User: Which surface of the target, an Escherichia coli cold shock domain-containing protein, does this antibody Fv cover?

Model: A patch of strands, loops and a short helix, mixing aromatic, aliphatic and charged side chains. All structures and binding outcomes here are computed, not measured.

User: Here is the target: MEGVIKWFSEEKGYGFITATNNIDYYFHVSDIKGSLLPEKGQNAHFNAESTSKGHRAKNITLTKNNIASDNRLDFCKNCNKKSFQE

And the starting Fv: VH: QVQLQQSDAELVKPGASVKISCKASGYTFTRFYMHWVKQKPEQGLEWIGYIRMYDGSTKYNEKFKGKATLTADKSSSTAYMQLNSLTSEDSAVYFCKMVPGPYWGQGTTLTVSS VL: DIVMTQSQKFMSTSLGNRVSVTCKASQNVGNDVAWFQQKPGQSPKTLIYSAILNLSGVPDRFTGSGSGTDFTLTINNVQSEDLAEYFCQQSLNGTATFGGGTKLEIK

Predicted starting complex, target first:
């Protein structure tokens, strides 16, 4: 299953992944394969598990975020306003 | 595999100082916290404080300010706890614990004997 | 300081029974509670995080419940390997405070 890191707490060691089906899956850092800490917006691949406590992600693989997204404000010269571009 | 390896047991005299080490291995994160916990025989666990390995920032339980000093060497992924002016009340097992994650060191027994 | 109180220091049970270990926080800690198991001569082992969620590899017979100030660790179908001491711990704001512990004995 594929998703994106919604948030992660380094102090608490857990977070959520929003899957492509728009369901949130909780995860603990100990379920992450490899040595990368999660960051908001990273792509993740995981095994989905339904539990009595909710939707859980296990066997999580993070992909390196190599999107050079520039969130600079586009400056509207006529309106003195910026918009964000992809 | 993440492991936290602590330094060996210490037998020291009252008034001395001791420095206990905790080395993280199998782990490449530079952004983790090392917490330290005291456990006296037949007693509970007491939180001493943490050090953030990235920048060396610390937070202490007020009870341990002046008693404990936390330092780190991030190049070797090693955290240190120094205990000063030792008394018999400092005799305990001391654990390091990494955050994030469920990883605990094996414990270091400190015996302060007159 | 946040005080975590485990009112039962000792509990005794038989194999296959259910036991509940309670923990009370001196103030609202939300869900920022963990439960630990410690066997003699060993370091603590995390069982439950976020008050209710099991770590991978922790049997489903361990169940965390509660929020705010009142927390419970329930052990269903107690096994011989569950002979241990159990601690709650709050982690609100990145600090930590442990309960006094509850020793479980199995007859």
């Amino acid at each position: 299953m594929e998703g994106v890191i919604k948030w992660f707490s380094e102090e608490k060691g857990y977070g959520f992944i929003t899957a492509t089906n728009n369901i949130d899956y909780y995860f603990h850092v100990s379920d992450i394969k490899g040595s990368l800490l999660p960051e908001k917006g990273q792509n993740a691949h995981f095994n989905a598990e339904s539990t009595s406590k909710g939707h859980r992600a296990k066997n999580i693989t993070l992909t390196k975020n190599n999107i050079a997204s520039d969130n600079r404000l586009d400056f509207c010269k006529n309106c003195n306003k910026k918009s964000f571009q992809e | 595999q993440v492991q936290l390896q602590q330094s060996d047991a210490e037998l020291v005299k009252p008034g001395a100082s001791v420095k206990i080490s905790c080395k993280a291995s199998g782990y490449t994160f530079t952004r983790f916290y090392m917490h330290w916990v005291k456990q006296k025989p037949e007693q509970g666990l007491e939180w001493i404080g943490y050090i953030r390995m990235y920048d060396g920032s610390t937070k202490y339980n007020e009870k341990f300010k002046g008693k404990a000093t936390l330092t780190a060497d991030k190049s070797s992924s090693t955290a240190y706890m120094q205990l000063n002016s030792l008394t018999s009340e400092d005799s305990a097992v001391y654990f390091c614990k990494m955050v994030p994650g469920p990883y605990w060191g094996q414990g270091t027994t400190l015996t302060v004997s007159s | 300081d946040i005080v975590m109180t485990q009112s039962q220091k000792f509990m005794s049970t038989s194999l296959g029974n259910r036991v509940s270990v309670t923990c009370k926080a001196s103030q609202n800690v939300g869900n920022d509670v963990a439960w630990f198991q410690q066997k003699p001569g060993q370091s603590p082992k995390t069982l439950i995080y976020s008050a209710i969620l099991n770590l991978s590899g922790v049997p489903d017979r361990f169940t965390g419940s509660g929020s705010g100030t009142d927390f419970t660790l329930t052990i269903n179908n107690v096994q011989s390997e569950d002979l241990a001491e159990y601690f709650c711990q709050q982690s609100l704001n990145g600090t930590a405070t442990f309960g006094g512990g509850t020793k479980l004995e199995i007859k």

Model: I number each chain sequentially, marking heavy-chain residues HC and light-chain residues LC. Unmarked residues are the target's.

User: Does the mutant with HC G101H, HC Y103F and LC Y49V bind more tightly than the start?

Model: Yes, it is predicted to, and becomes the reference. The start has no reliable pose. Now HC H101, in CDR-H3, lies against V29, S35 and L37 and hydrogen-bonds to the S35 backbone. LC V49 grazes K12 and H28, while HC F103 makes no lasting contact. The histidine plausibly helps, but is not tested alone.

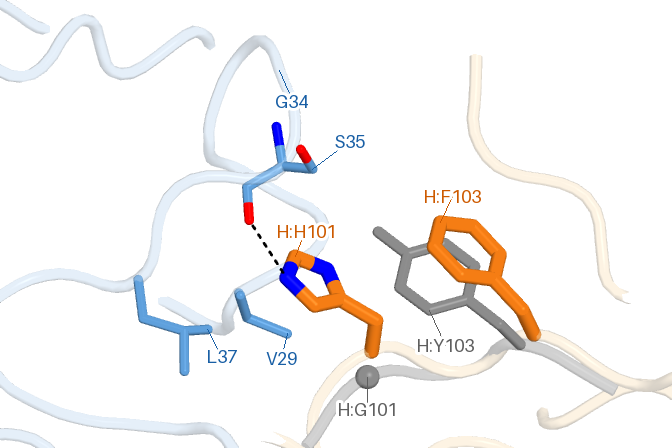
HC G101H and HC Y103F near V29, S35 and L37, overlaid on the new pose, with old side chains gray, new ones orange and target residues blue. Dashes in these pictures mark polar contacts in a single prediction; the text goes by what most predictions agree on, which may be fewer bonds.

User: Weaker or stronger with HC R31I?

Model: Weaker, by prediction. This CDR-H1 arginine forms salt bridges with E10 and E39 and leans on L37. Isoleucine cannot pair with acids, which probably explains why the pose becomes uncertain.

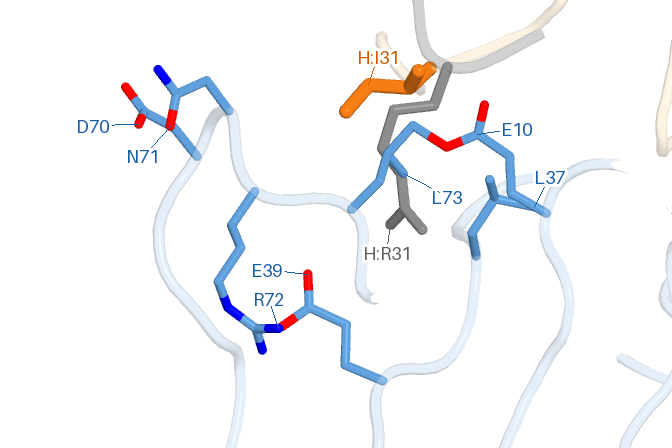
HC R31I with E10, L37 and E39.

User: Is LC L53F beneficial, detrimental or neutral?

Model: Beneficial in the model, so it is carried forward. In CDR-L2, leucine touches Y14, Y26, H28 and F84; phenylalanine meets Y26 and R56. The pose shifts, adding packing between HC P100 and V29 and between LC V49 and H28, so the gain may be indirect.

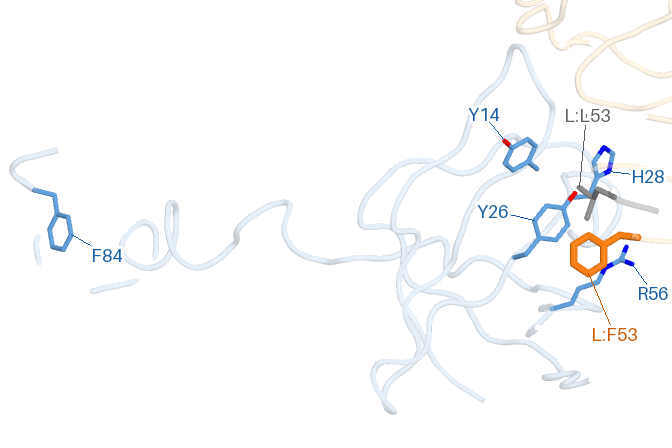
LC L53F with Y14, Y26, H28 and R56.

User: Can HC F29Y with HC V99T be regarded as beneficial?

Model: No, the pair is predicted to be inconsequential. HC Y29 leaves L36 for S35, L37 and a hydrogen bond to the G34 backbone. HC T99 bonds to the backbone of E11, which valine only brushes. Packing lost elsewhere on S35 and F8 may offset these gains.

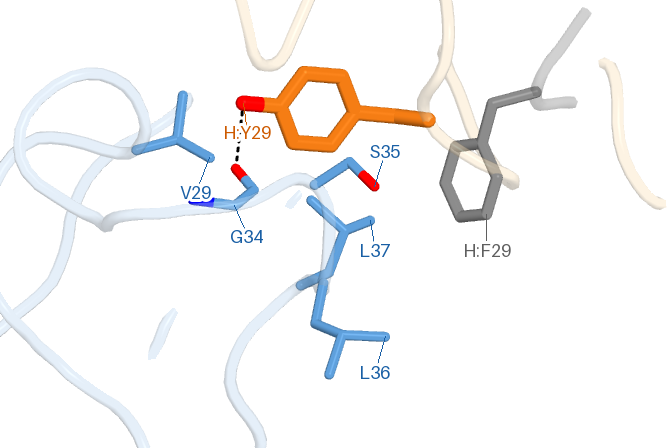
HC F29Y near G34, S35, L36 and L37, overlaid on the new pose.

User: Which way does binding move with HC F29Y alone?

Model: Predicted binding stays flat, and the reference stands. Either ring rests on L36, so the hydroxyl seems to add little.

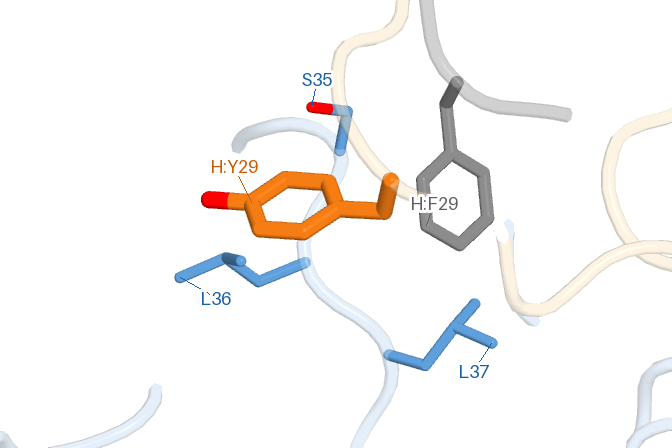
HC F29Y beside L36.

User: What do HC P100T and LC I52E do to binding?

Model: They greatly weaken predicted binding, leaving no dependable pose. The proline nestles among F8, E10, G13, V29 and L37, and the isoleucine lies along K53. Both become polar, and losing either nonpolar contact could be responsible.

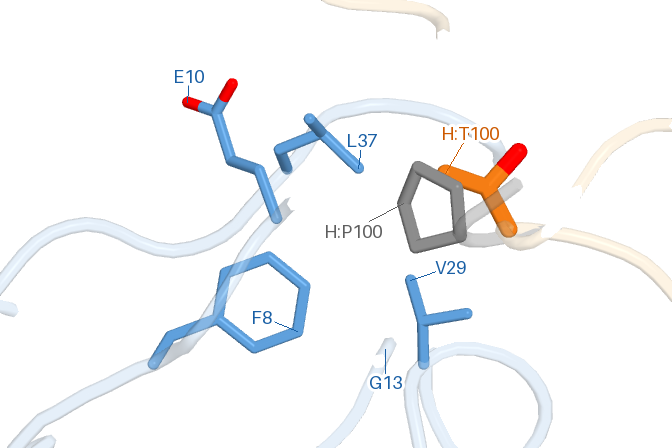
HC P100T on the reference pose, with F8, G13, V29 and L37.

User: Does LC V49M bind more tightly than the reference?

Model: No, less tightly, the model suggests. Both side chains at this framework position touch H28. A backbone hydrogen bond from LC G64 to K53 disappears, but the contacts offer no clear cause.

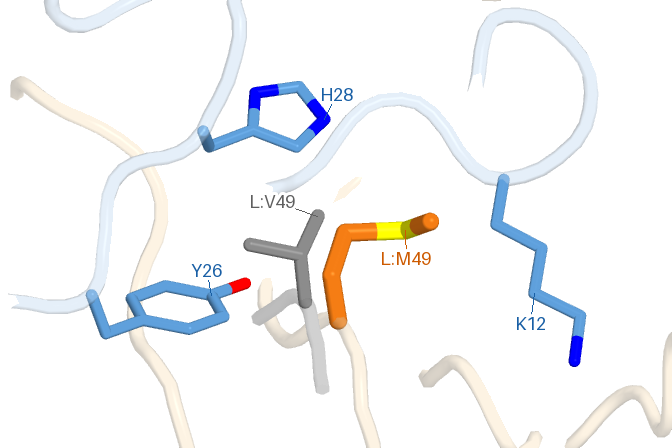
LC V49M beside H28.

User: Weaker or stronger with HC Y33F and HC Y54H?

Model: Neither, as predicted, so they are not kept. HC F33 packs against E10 and E11 as the tyrosine does, suggesting a dispensable hydroxyl. Neither residue at HC 54 holds a contact.

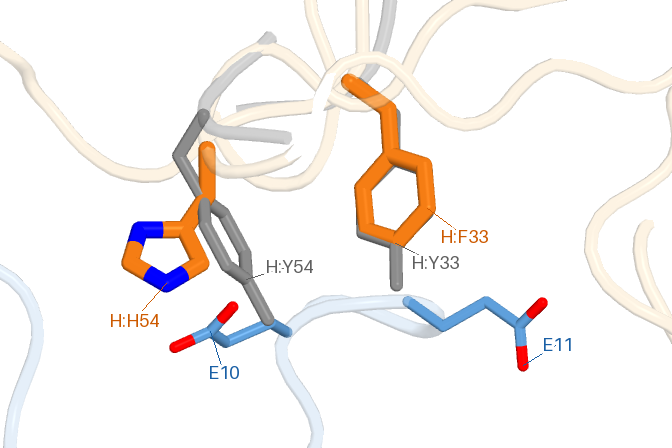
HC Y33F and HC Y54H near E10 and E11.

User: Which label suits HC Y54W, HC V99I and LC D32N?

Model: Detrimental, by computation. HC W54 skims E10 and HC I99 gains packing on E11, but LC N32 reduces a salt bridge with K12 to a hydrogen bond. The missing charge may matter, as may packing lost on S35 and L36.

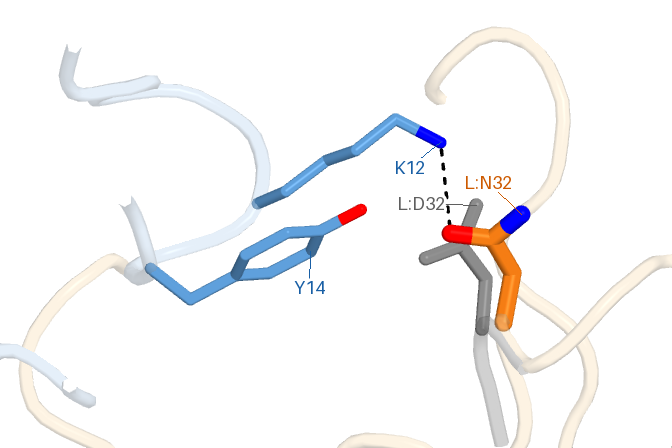
LC D32N with K12 and Y14.

User: Are LC D32E, LC V49T and LC L55R beneficial together?

Model: No, they are predicted to be severely detrimental, with no convincing pose. Glutamate keeps the charge that pairs with K12 but lengthens its reach, and two nonpolar neighbors of H28 turn polar. Their effects cannot be separated.

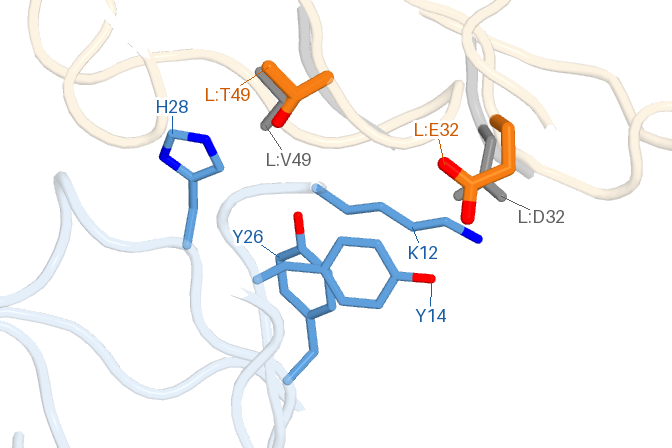
LC D32E and LC V49T on the reference pose, with K12 and H28.

User: Where does binding go with HC Y27T, HC V99K, HC P102L and LC V49S?

Model: Sharply downward in the prediction, and the pose is unresolved. In the reference, HC Y27 rests on S35, HC V99 grazes E10 and E11, and HC P102 and LC V49 both touch H28. Disturbing both H28 partners is one possible cause.

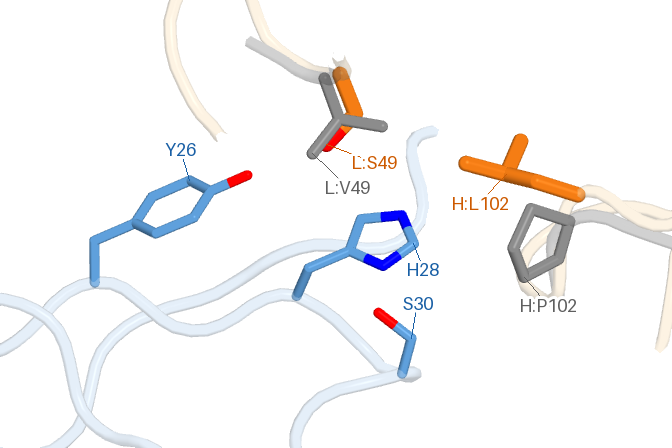
LC V49S and HC P102L on the reference pose, with H28 and S30.

User: What do HC Y50H and LC L55K do?

Model: They weaken modelled binding. HC 50 loses a faint touch on E11, and LC 55 moves from H28 to S30. Leucine may suit the histidine ring better, and a new hydrogen bond from LC S56 to D31 does not rescue the mutant.

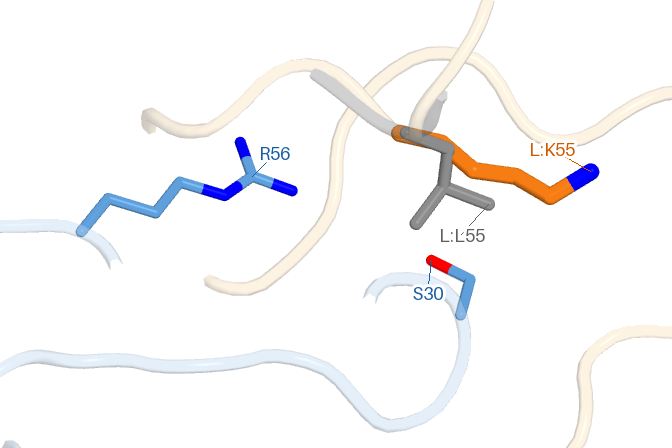
LC L55K near S30 and R56, overlaid on the new pose.

User: Is binding tighter with HC F29Y, HC Y54S, HC P102E and LC V49Y?

Model: Yes, it is predicted to be, making this the reference. LC Y49 reaches Y14 as well as H28, while HC E102 only brushes H28. HC Y29 stays on L36, and HC S54 has no stable partner. The pose shifts and HC R52 gains a salt bridge with E10, but no single mutation can be credited.

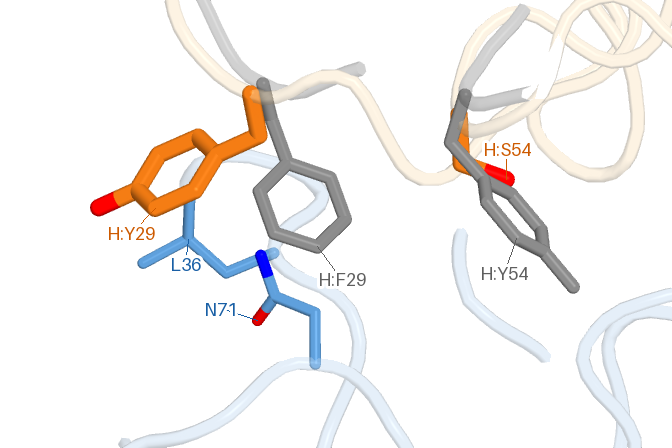
HC F29Y and HC Y54S with L36 and N71, overlaid on the new pose.

User: Weaker or stronger with LC Y49V and LC F53P?

Model: Stronger, by prediction, and both are kept. LC V49 gives up Y14 but holds H28; LC P53 gives up K53 but holds Y26. The smaller residues may let the Fv settle differently, since HC P100 regains F8 and HC H101 regains V29.

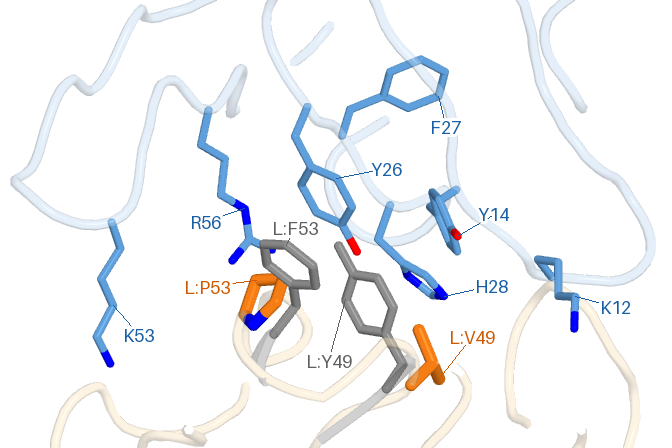
LC Y49V and LC F53P with Y14, Y26, H28 and K53.

User: How would you label LC N31M with LC S56R?

Model: Detrimental in the model. LC M31 finds a new contact with S83. LC R56 keeps hold of S30 but loses serine's hydrogen bond to D31, forming no salt bridge in return. A small hydroxyl may fit this helix better.

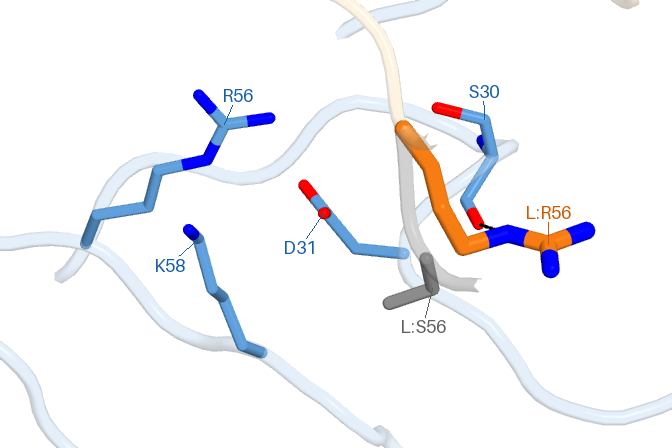
LC S56R with S30 and D31.

User: Can HC Y27A, HC Y33N and LC P53L be regarded as beneficial?

Model: Yes, they are predicted to help, and this becomes the reference. LC L53 spans Y14, Y26 and H28, where proline reaches only Y26. HC N33 releases E10 and E11, and HC A27 merely skims S35. In the shifted pose, HC G26 and HC T30 hydrogen-bond to S35, perhaps using room the tyrosine vacates.

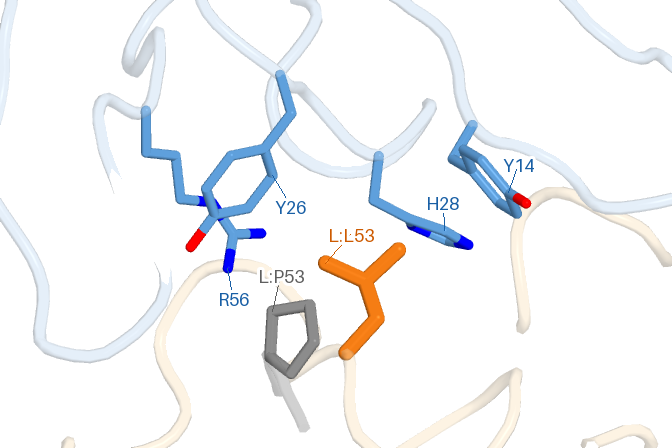
LC P53L with Y14, Y26 and H28.

User: Which way does binding move with LC D32N, LC V49Y and LC N54D?

Model: Steeply downward, as computed, with no trustworthy pose. The K12 salt bridge loses its acid, a large ring replaces the valine grazing H28, and the residue whose backbone bonds to R56 becomes charged. Tyrosine at LC 49 appears in an earlier improvement, so any harm from it depends on context.

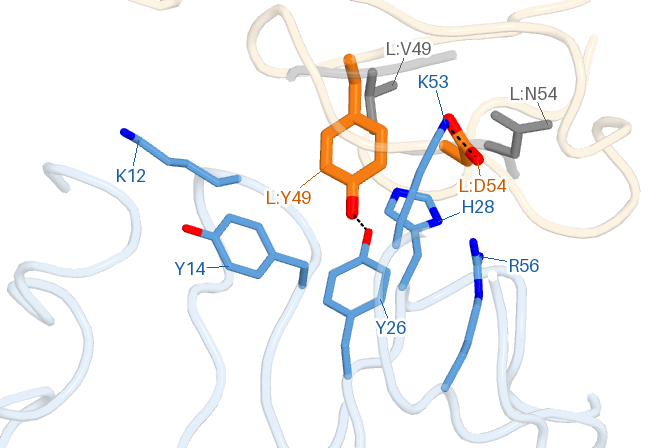
LC N54D and LC V49Y with Y14, H28 and R56.

User: What do LC V49Q and LC L53K do to binding?

Model: They weaken predicted binding greatly, and no clear pose emerges. Glutamine puts an amide beside H28, and lysine brings charge to where leucine covers Y14, Y26 and H28. That aromatic patch probably prefers nonpolar partners.

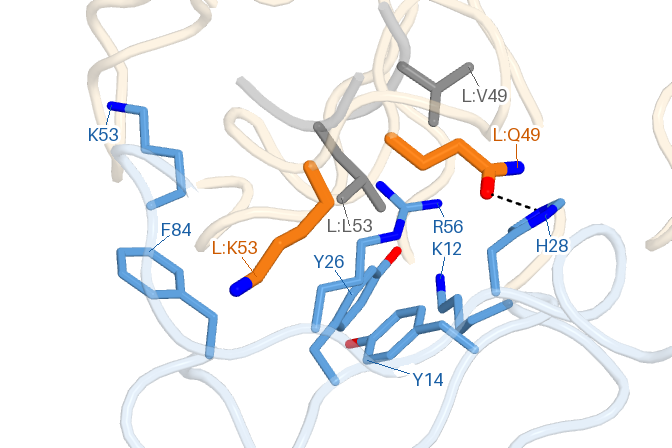
LC L53K and LC V49Q with Y14, Y26 and H28.

User: Which design is best overall?

Model: The reference reached with HC Y27A, HC Y33N and LC P53L. It has a confidently modelled interface and is predicted to bind far better than the start.

Its sequence: VH: QVQLQQSDAELVKPGASVKISCKASGATYTRFNMHWVKQKPEQGLEWIGYIRMSDGSTKYNEKFKGKATLTADKSSSTAYMQLNSLTSEDSAVYFCKMVPHEFWGQGTTLTVSS VL: DIVMTQSQKFMSTSLGNRVSVTCKASQNVGNDVAWFQQKPGQSPKTLIVSAILNLSGVPDRFTGSGSGTDFTLTINNVQSEDLAEYFCQQSLNGTATFGGGTKLEIK

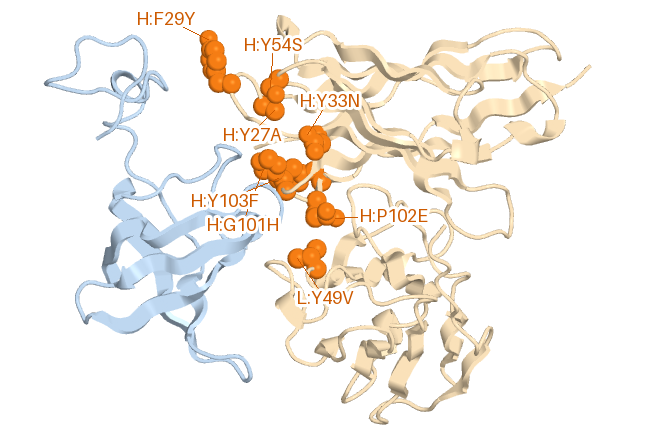
The final complex, target pale blue and binder pale orange, with side chains that differ from the start as orange spheres.

User: What does this target want from a binder?

Model: The predictions favor nonpolar cover for Y14, Y26 and H28, chiefly from LC L53 and LC L55, with valine nearby at LC 49. Phenylalanine and proline also serve at LC 53, depending on their surroundings. They favor HC P100 against G13 and V29, and hydrogen bonds to S35 from HC H101, HC T30 and the HC G26 backbone. Charges pair HC R31 with E10 and LC D32 with K12, while the small LC S56 sits against S30 and D31.

They disfavor isoleucine at HC 31 and methionine at LC 49, each tested alone. On the less certain evidence of combined mutations, they also argue against replacing HC P100 or LC D32, making LC 49 small and polar, or introducing charge along LC 52 to 56.